Side-chain preferences of a minibinder against Homeodomain-only protein

A helical glutamate stands out at this site on Homeodomain-only protein from Boreoeutheria, placing a negative charge beside a largely nonpolar patch of leucine, alanine and cysteine. All structures here, and all verdicts on binding, are computed rather than measured.

The target sequence is: MSAETATGPTEDQVEILEYNFNKVDKHPDSTTLCLIAAEAGLSEEETQKWFKQRLAKWRRSEGLPSECRSVTD

The starting 91-residue minibinder is: SLSPRARMLIPTLEKIVRELKAGSSSYNILKLLMNVIRVGKRILRDEGYEEAARIVDELARAARGMGHNSRAKVRALITYSERLVRLLKAQ

The two are predicted to dock like this:
Amino acid sequence: MSAETATGPTEDQVEILEYNFNKVDKHPDSTTLCLIAAEAGLSEEETQKWFKQRLAKWRRSEGLPSECRSVTD
Amino acid sequence: SLSPRARMLIPTLEKIVRELKAGSSSYNILKLLMNVIRVGKRILRDEGYEEAARIVDELARAARGMGHNSRAKVRALITYSERLVRLLKAQ
């Protein structure tokens, strides 16, 4: 429900996070993460969770046609 | 007093100063500096910190200087970063 998303990043915050993920660093260290959190206006904890989930999603989309390759051998 | 958002710039700036003073002007540290310049300019302008925003402008100019990472360039980056930290802490 959209009321439940009120506890997560807003659309504007997600835009900032996506920019940093794509253009800055996909797995930022604690210093860079703190900076990104400040830019987005989120806690470090929220920002860390978002990056962890986003990286996992990116890994899946990048790493794998694993369905096709696994089947062949 | 200094907003929580603007205060969060301080740890990053302090790390940059430490690395530059240790002789590290690696691509990663310069990239971090460019990021703190972009983010800092946005936060400081949003919140009306004129003097601090001017120091960020000086950082940006020093970072974009032509050529290589000369001693003078690194020194300027350290000087402005330290000045910015002191100004933010004095708020």

From the binder's second helix, R38 and R42 form salt bridges with that glutamate, target E39, while V36, V39 and I43 cover target L35 and A38. The binder's first helix runs alongside, from target T31 to E39. Each candidate is made from, and compared with, the best design so far, called the incumbent.

The first candidate is M8Q/N35D/R38F. Binder M8 rests against target C34, A37 and A38; N35 grazes target V24 and L35; and R38 engages target Y19, N20 and E39. The sequence containing these mutations is predicted to bind more loosely. No reliable pose emerges, but removing a cation and adding an anion near target E39 is plausibly costly.

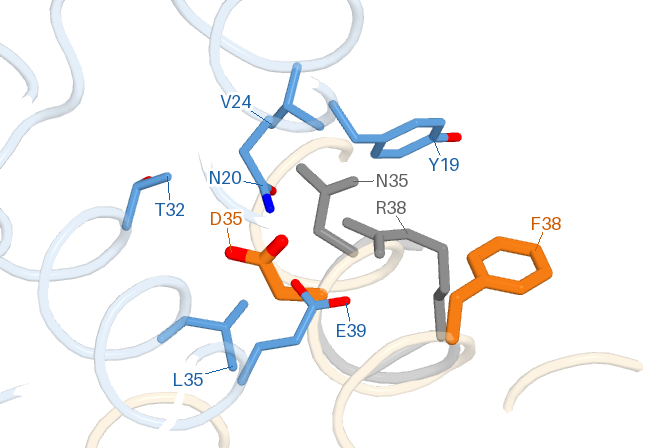
R38F and N35D are overlaid on the earlier pose near target Y19, N20, L35 and E39, with old side chains gray, new ones orange and target residues blue. Here and below, any dashes link polar atoms that lie close in one sampled model; the text follows the consensus of the predictions, so the two can differ.

R5V/K31R alters two binder residues that hydrogen-bond to the target backbone, R5 at target A38 and E39, and K31 at target V24. With the binder so modified, its computed affinity falls. The pose is uncertain, although a valine side chain cannot supply arginine's hydrogen bonds.

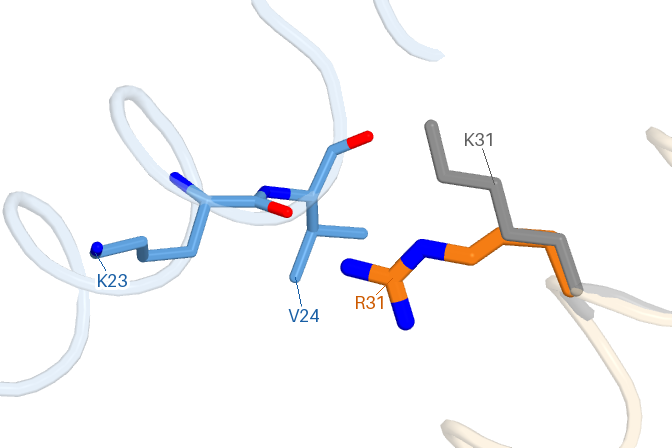
K31R is overlaid on the earlier pose beside target K23 and V24.

L9Y/R42K replaces a leucine that brushes target L35 and an arginine paired with target E39. This variant behaves in the model as a compromised binder and cannot be placed reliably. Since the charge is retained, arginine's geometry may matter, or tyrosine may be too bulky.

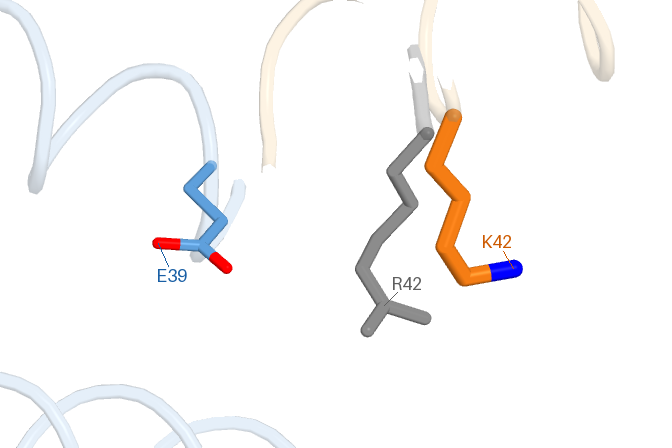
R42K is overlaid on the earlier pose beside target E39.

L32F/R38M changes a leucine lying against target T31 and the arginine serving target Y19, N20 and E39. According to the structural model, the pair decreases binding. No dependable geometry is available, but methionine's inability to form a salt bridge is one likely cost.

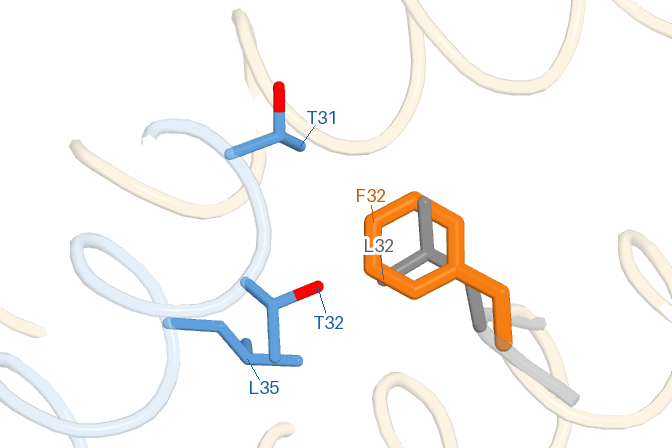
L32F is overlaid on the earlier pose near target T31, T32 and L35.

In P4Y/T12V, the original proline has no steady target contact and the threonine leans on target T31. The variant shows better predicted binding and becomes the incumbent. Binder V12 reaches both target T31 and L35, while Y4 skims target L42. Exchanging a hydroxyl for a methyl probably suits the nonpolar patch, though either mutation could be responsible.

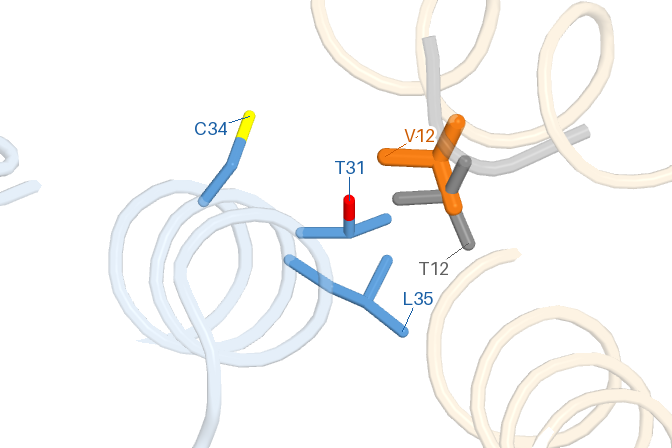
T12V is shown with target T31, C34 and L35.

V12I/N35D enlarges that valine, which meets target T31 and L35, and charges an asparagine that grazes target V24, T32 and L35. The resulting sequence is expected to bind more loosely. Binder I12 adds target C34, whereas D35 loses the faint contact with target T32. An acid may be unwelcome facing a site that already carries several.

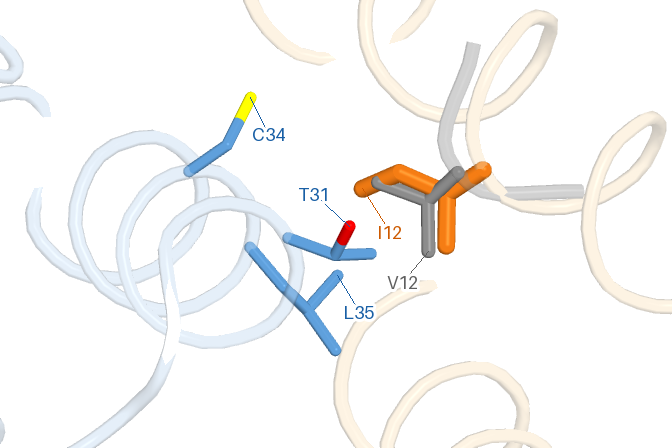
V12I is shown with target T31, C34 and L35.

L2P/S70A modifies the binder in a loop and in the fourth helix, neither residue being in steady contact with the target. Modelled affinity rises, and both mutations are carried forward. The new residues also stay off the interface, but binder M8 picks up packing against target A37. Any benefit is presumably indirect.

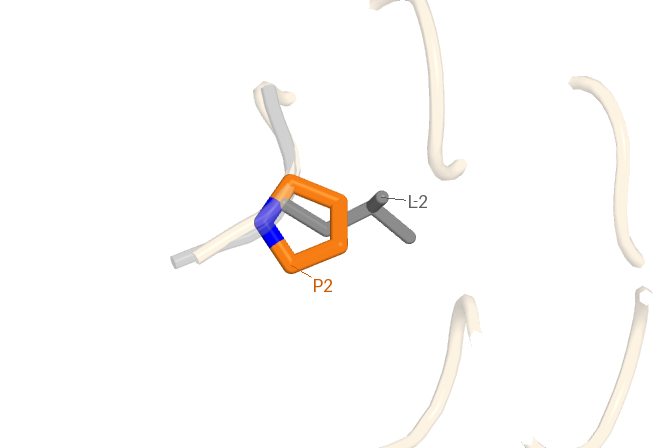
L2P is shown with no target residue close enough to draw.

L32G/V39P replaces side chains that cover target T31 and target L35 and E39, respectively. The variant is predicted to be a severely compromised binder, with no credible pose. Glycine and proline both tend to destabilize helices, so the binder's second helix probably suffers along with its packing.

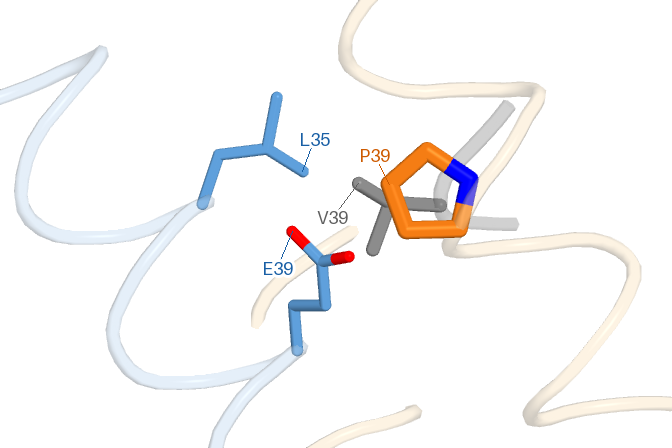
V39P is overlaid on the earlier pose beside target L35 and E39.

In R5H/V39L/I43H, the original arginine bonds to the backbone of target A38 and E39 and lies on target G41, the valine meets target L35 and E39, and the isoleucine meets target A38. According to the model, the combination greatly decreases binding. The pose is unresolved; shortened reach and a disturbed fit around the small target A38 are both possible causes.

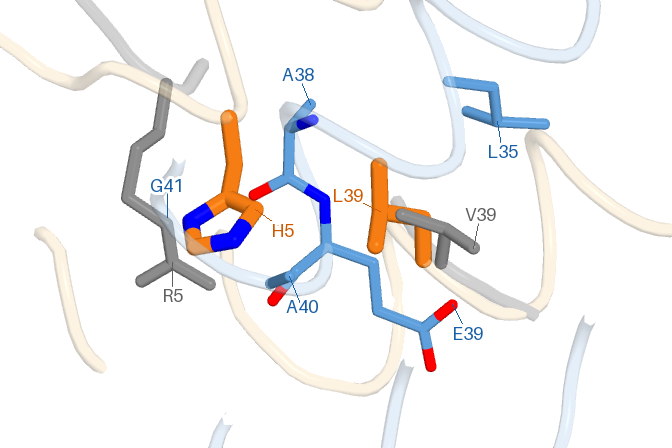
R5H and V39L are overlaid on the earlier pose near target L35, A38, E39 and G41.

M34N/L77M involves two binder residues without steady target contacts. The variant shows essentially unchanged predicted binding, and the incumbent stays. Neither replacement engages the target, which may explain the tolerance.

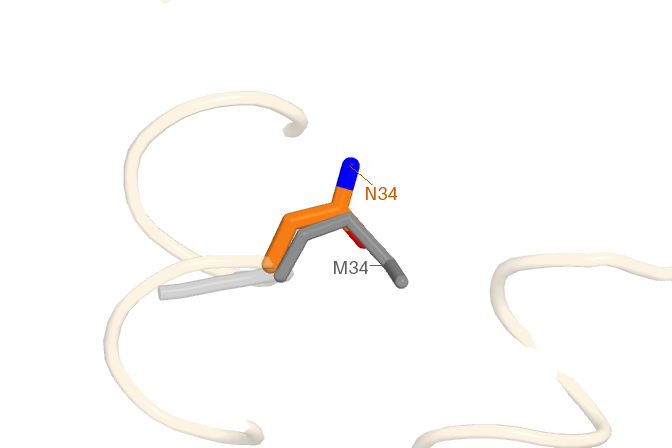
M34N is shown with no target residue close enough to draw.

L9H/R38H revisits the leucine brushing target L35 and the arginine engaging target Y19, N20 and E39. The sequence containing both histidines is computed to bind far more loosely and has no trustworthy pose. Histidine is short and mostly neutral, so, like phenylalanine and methionine at binder position 38, it probably forfeits the salt bridge.

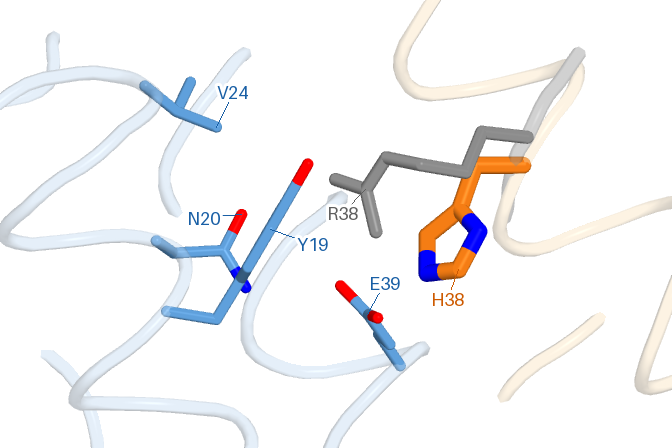
R38H is overlaid on the earlier pose near target Y19, N20, V24 and E39.

Through L30D/E47D/M66A the binder is modified at three positions lacking steady target contact. Its predicted affinity rises, making this the incumbent. The new residues remain off the interface, yet binder Y4 now packs against target G41, and binder I16 and Y27 reach target T31, the latter by a hydrogen bond. Binder V12 and K15 lose their packing against target T31, and R5 its bond to target A38. The helices may have settled differently.

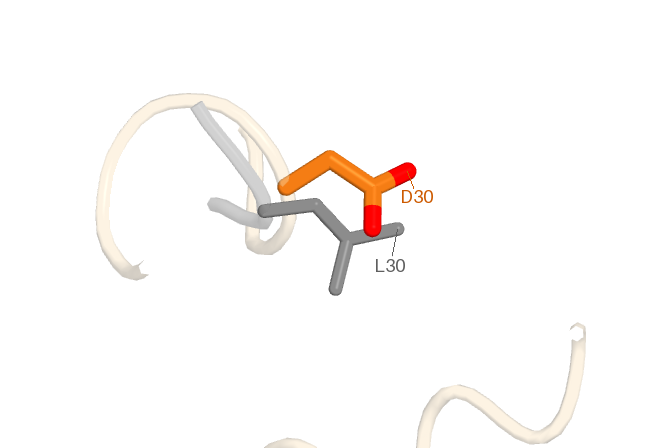
L30D is shown with no target residue close enough to draw.

L9T/V36Y changes a leucine that skims target L35 and A38 and a valine seated on target L35. In the model, this variant behaves as a much poorer binder. Its placement is uncertain, but tyrosine may well overfill the valine's space.

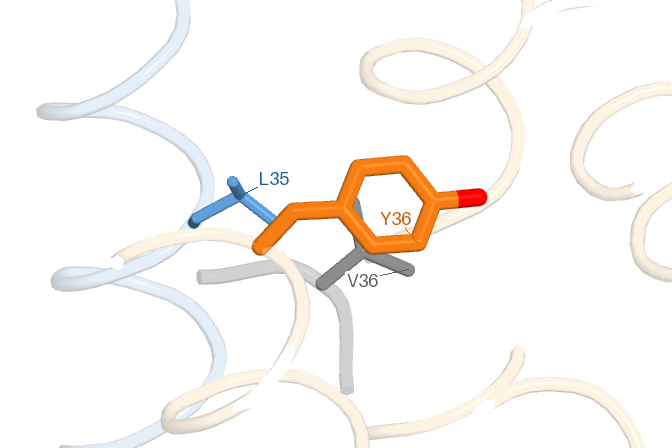
V36Y is shown with target L35.

In R5L/L32F, the original arginine bonds to the backbone of target E39 and lies on target G41, while the leucine by now only grazes target T31 and L35. The structural model indicates a large decrease in binding. Binder F32 and K15 pack against target T31, but L5 merely brushes target A38 and G41, and binder Y4 loses its packing there. The missing backbone bond is a likely cost, consistent with the valine and histidine variants at position 5.

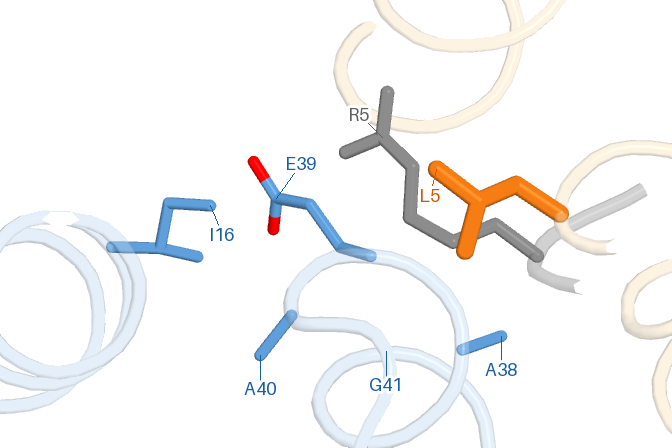
R5L is shown with target A38, E39, A40 and G41.

Y4L/K31H replaces the tyrosine on target G41 and a lysine now salt-bridged to target D25. The variant shows about the same computed binding and is not retained. Binder L4 only grazes target G41 and H31 has no steady partner, suggesting that these peripheral contacts contribute little.

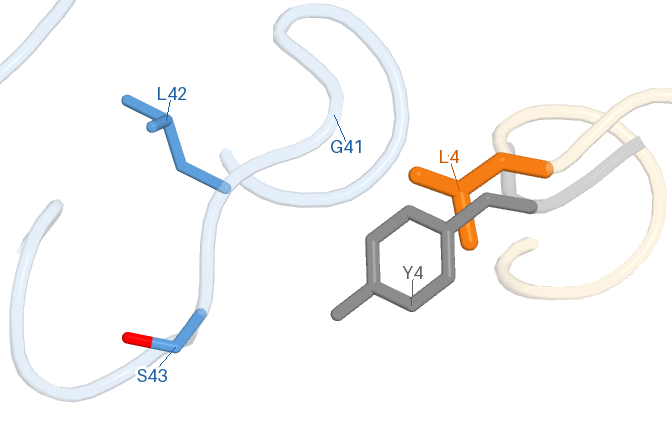
Y4L is shown with target G41, L42 and S43.

V12I/Y49H alters the valine now resting on target C34 and L35, and a loop tyrosine without steady target contact. This sequence is predicted to bind more tightly and becomes the incumbent. Binder I12 keeps the same partners and H49 gains none. Binder K15 loses its hydrogen bond to target T31, while V36 and R38 lose their packing against target L35 and Y19, respectively. These contacts do not explain the gain. The result casts suspicion on N35D in the earlier V12I pairing, although the backgrounds differ.

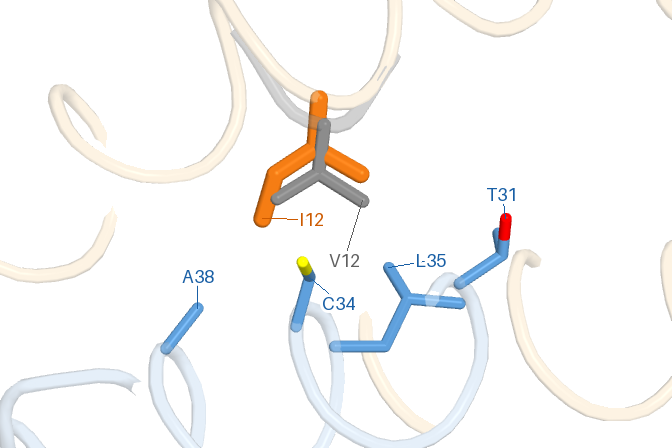
V12I is shown with target T31, C34, L35 and A38.

The best design overall carries L2P/P4Y/T12I/L30D/E47D/Y49H/M66A/S70A. It has a confidently modelled interface and is predicted to bind far better than the starting design.

Its sequence is: SPSYRARMLIPILEKIVRELKAGSSSYNIDKLLMNVIRVGKRILRDDGHEEAARIVDELARAARGAGHNARAKVRALITYSERLVRLLKAQ

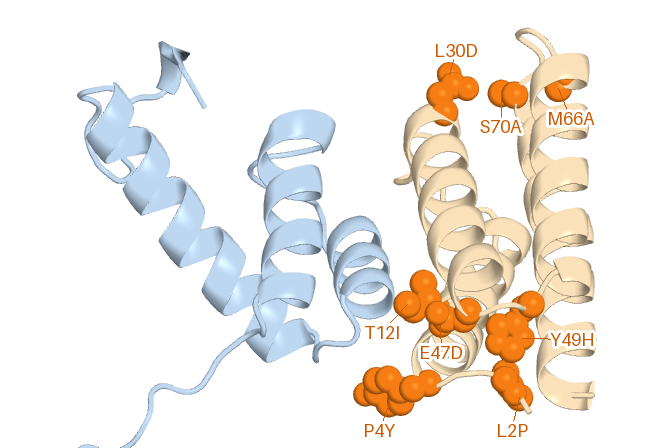
The final complex is shown with the target pale blue, the binder pale orange and side chains that differ from the start as orange spheres.

The predictions favor a binder that surrounds target E39 with arginines: R38 and R42 for salt bridges, with R38 also bonding to target N20, and R5 for the backbone. Beside these they favor nonpolar side chains of moderate size, with isoleucine or valine at binder position 12 against target C34 and L35, V39 on target L35, and M8 and I43 on target A38. Binder I16 and Y27 cover target T31, and the neutral N35 hydrogen-bonds to target T32. Binder Y4, on target G41, and K31, paired with target D25 and D29, appear more replaceable.

Because no mutation is tested alone, these assignments remain inferences. The predictions disfavor combinations that replace any of the three arginines, put an acid at binder position 35 or an aromatic ring at 32 or 36, or introduce glycine and proline into the second helix. Positions away from the interface remain worth varying, since changes there can also improve modelled binding.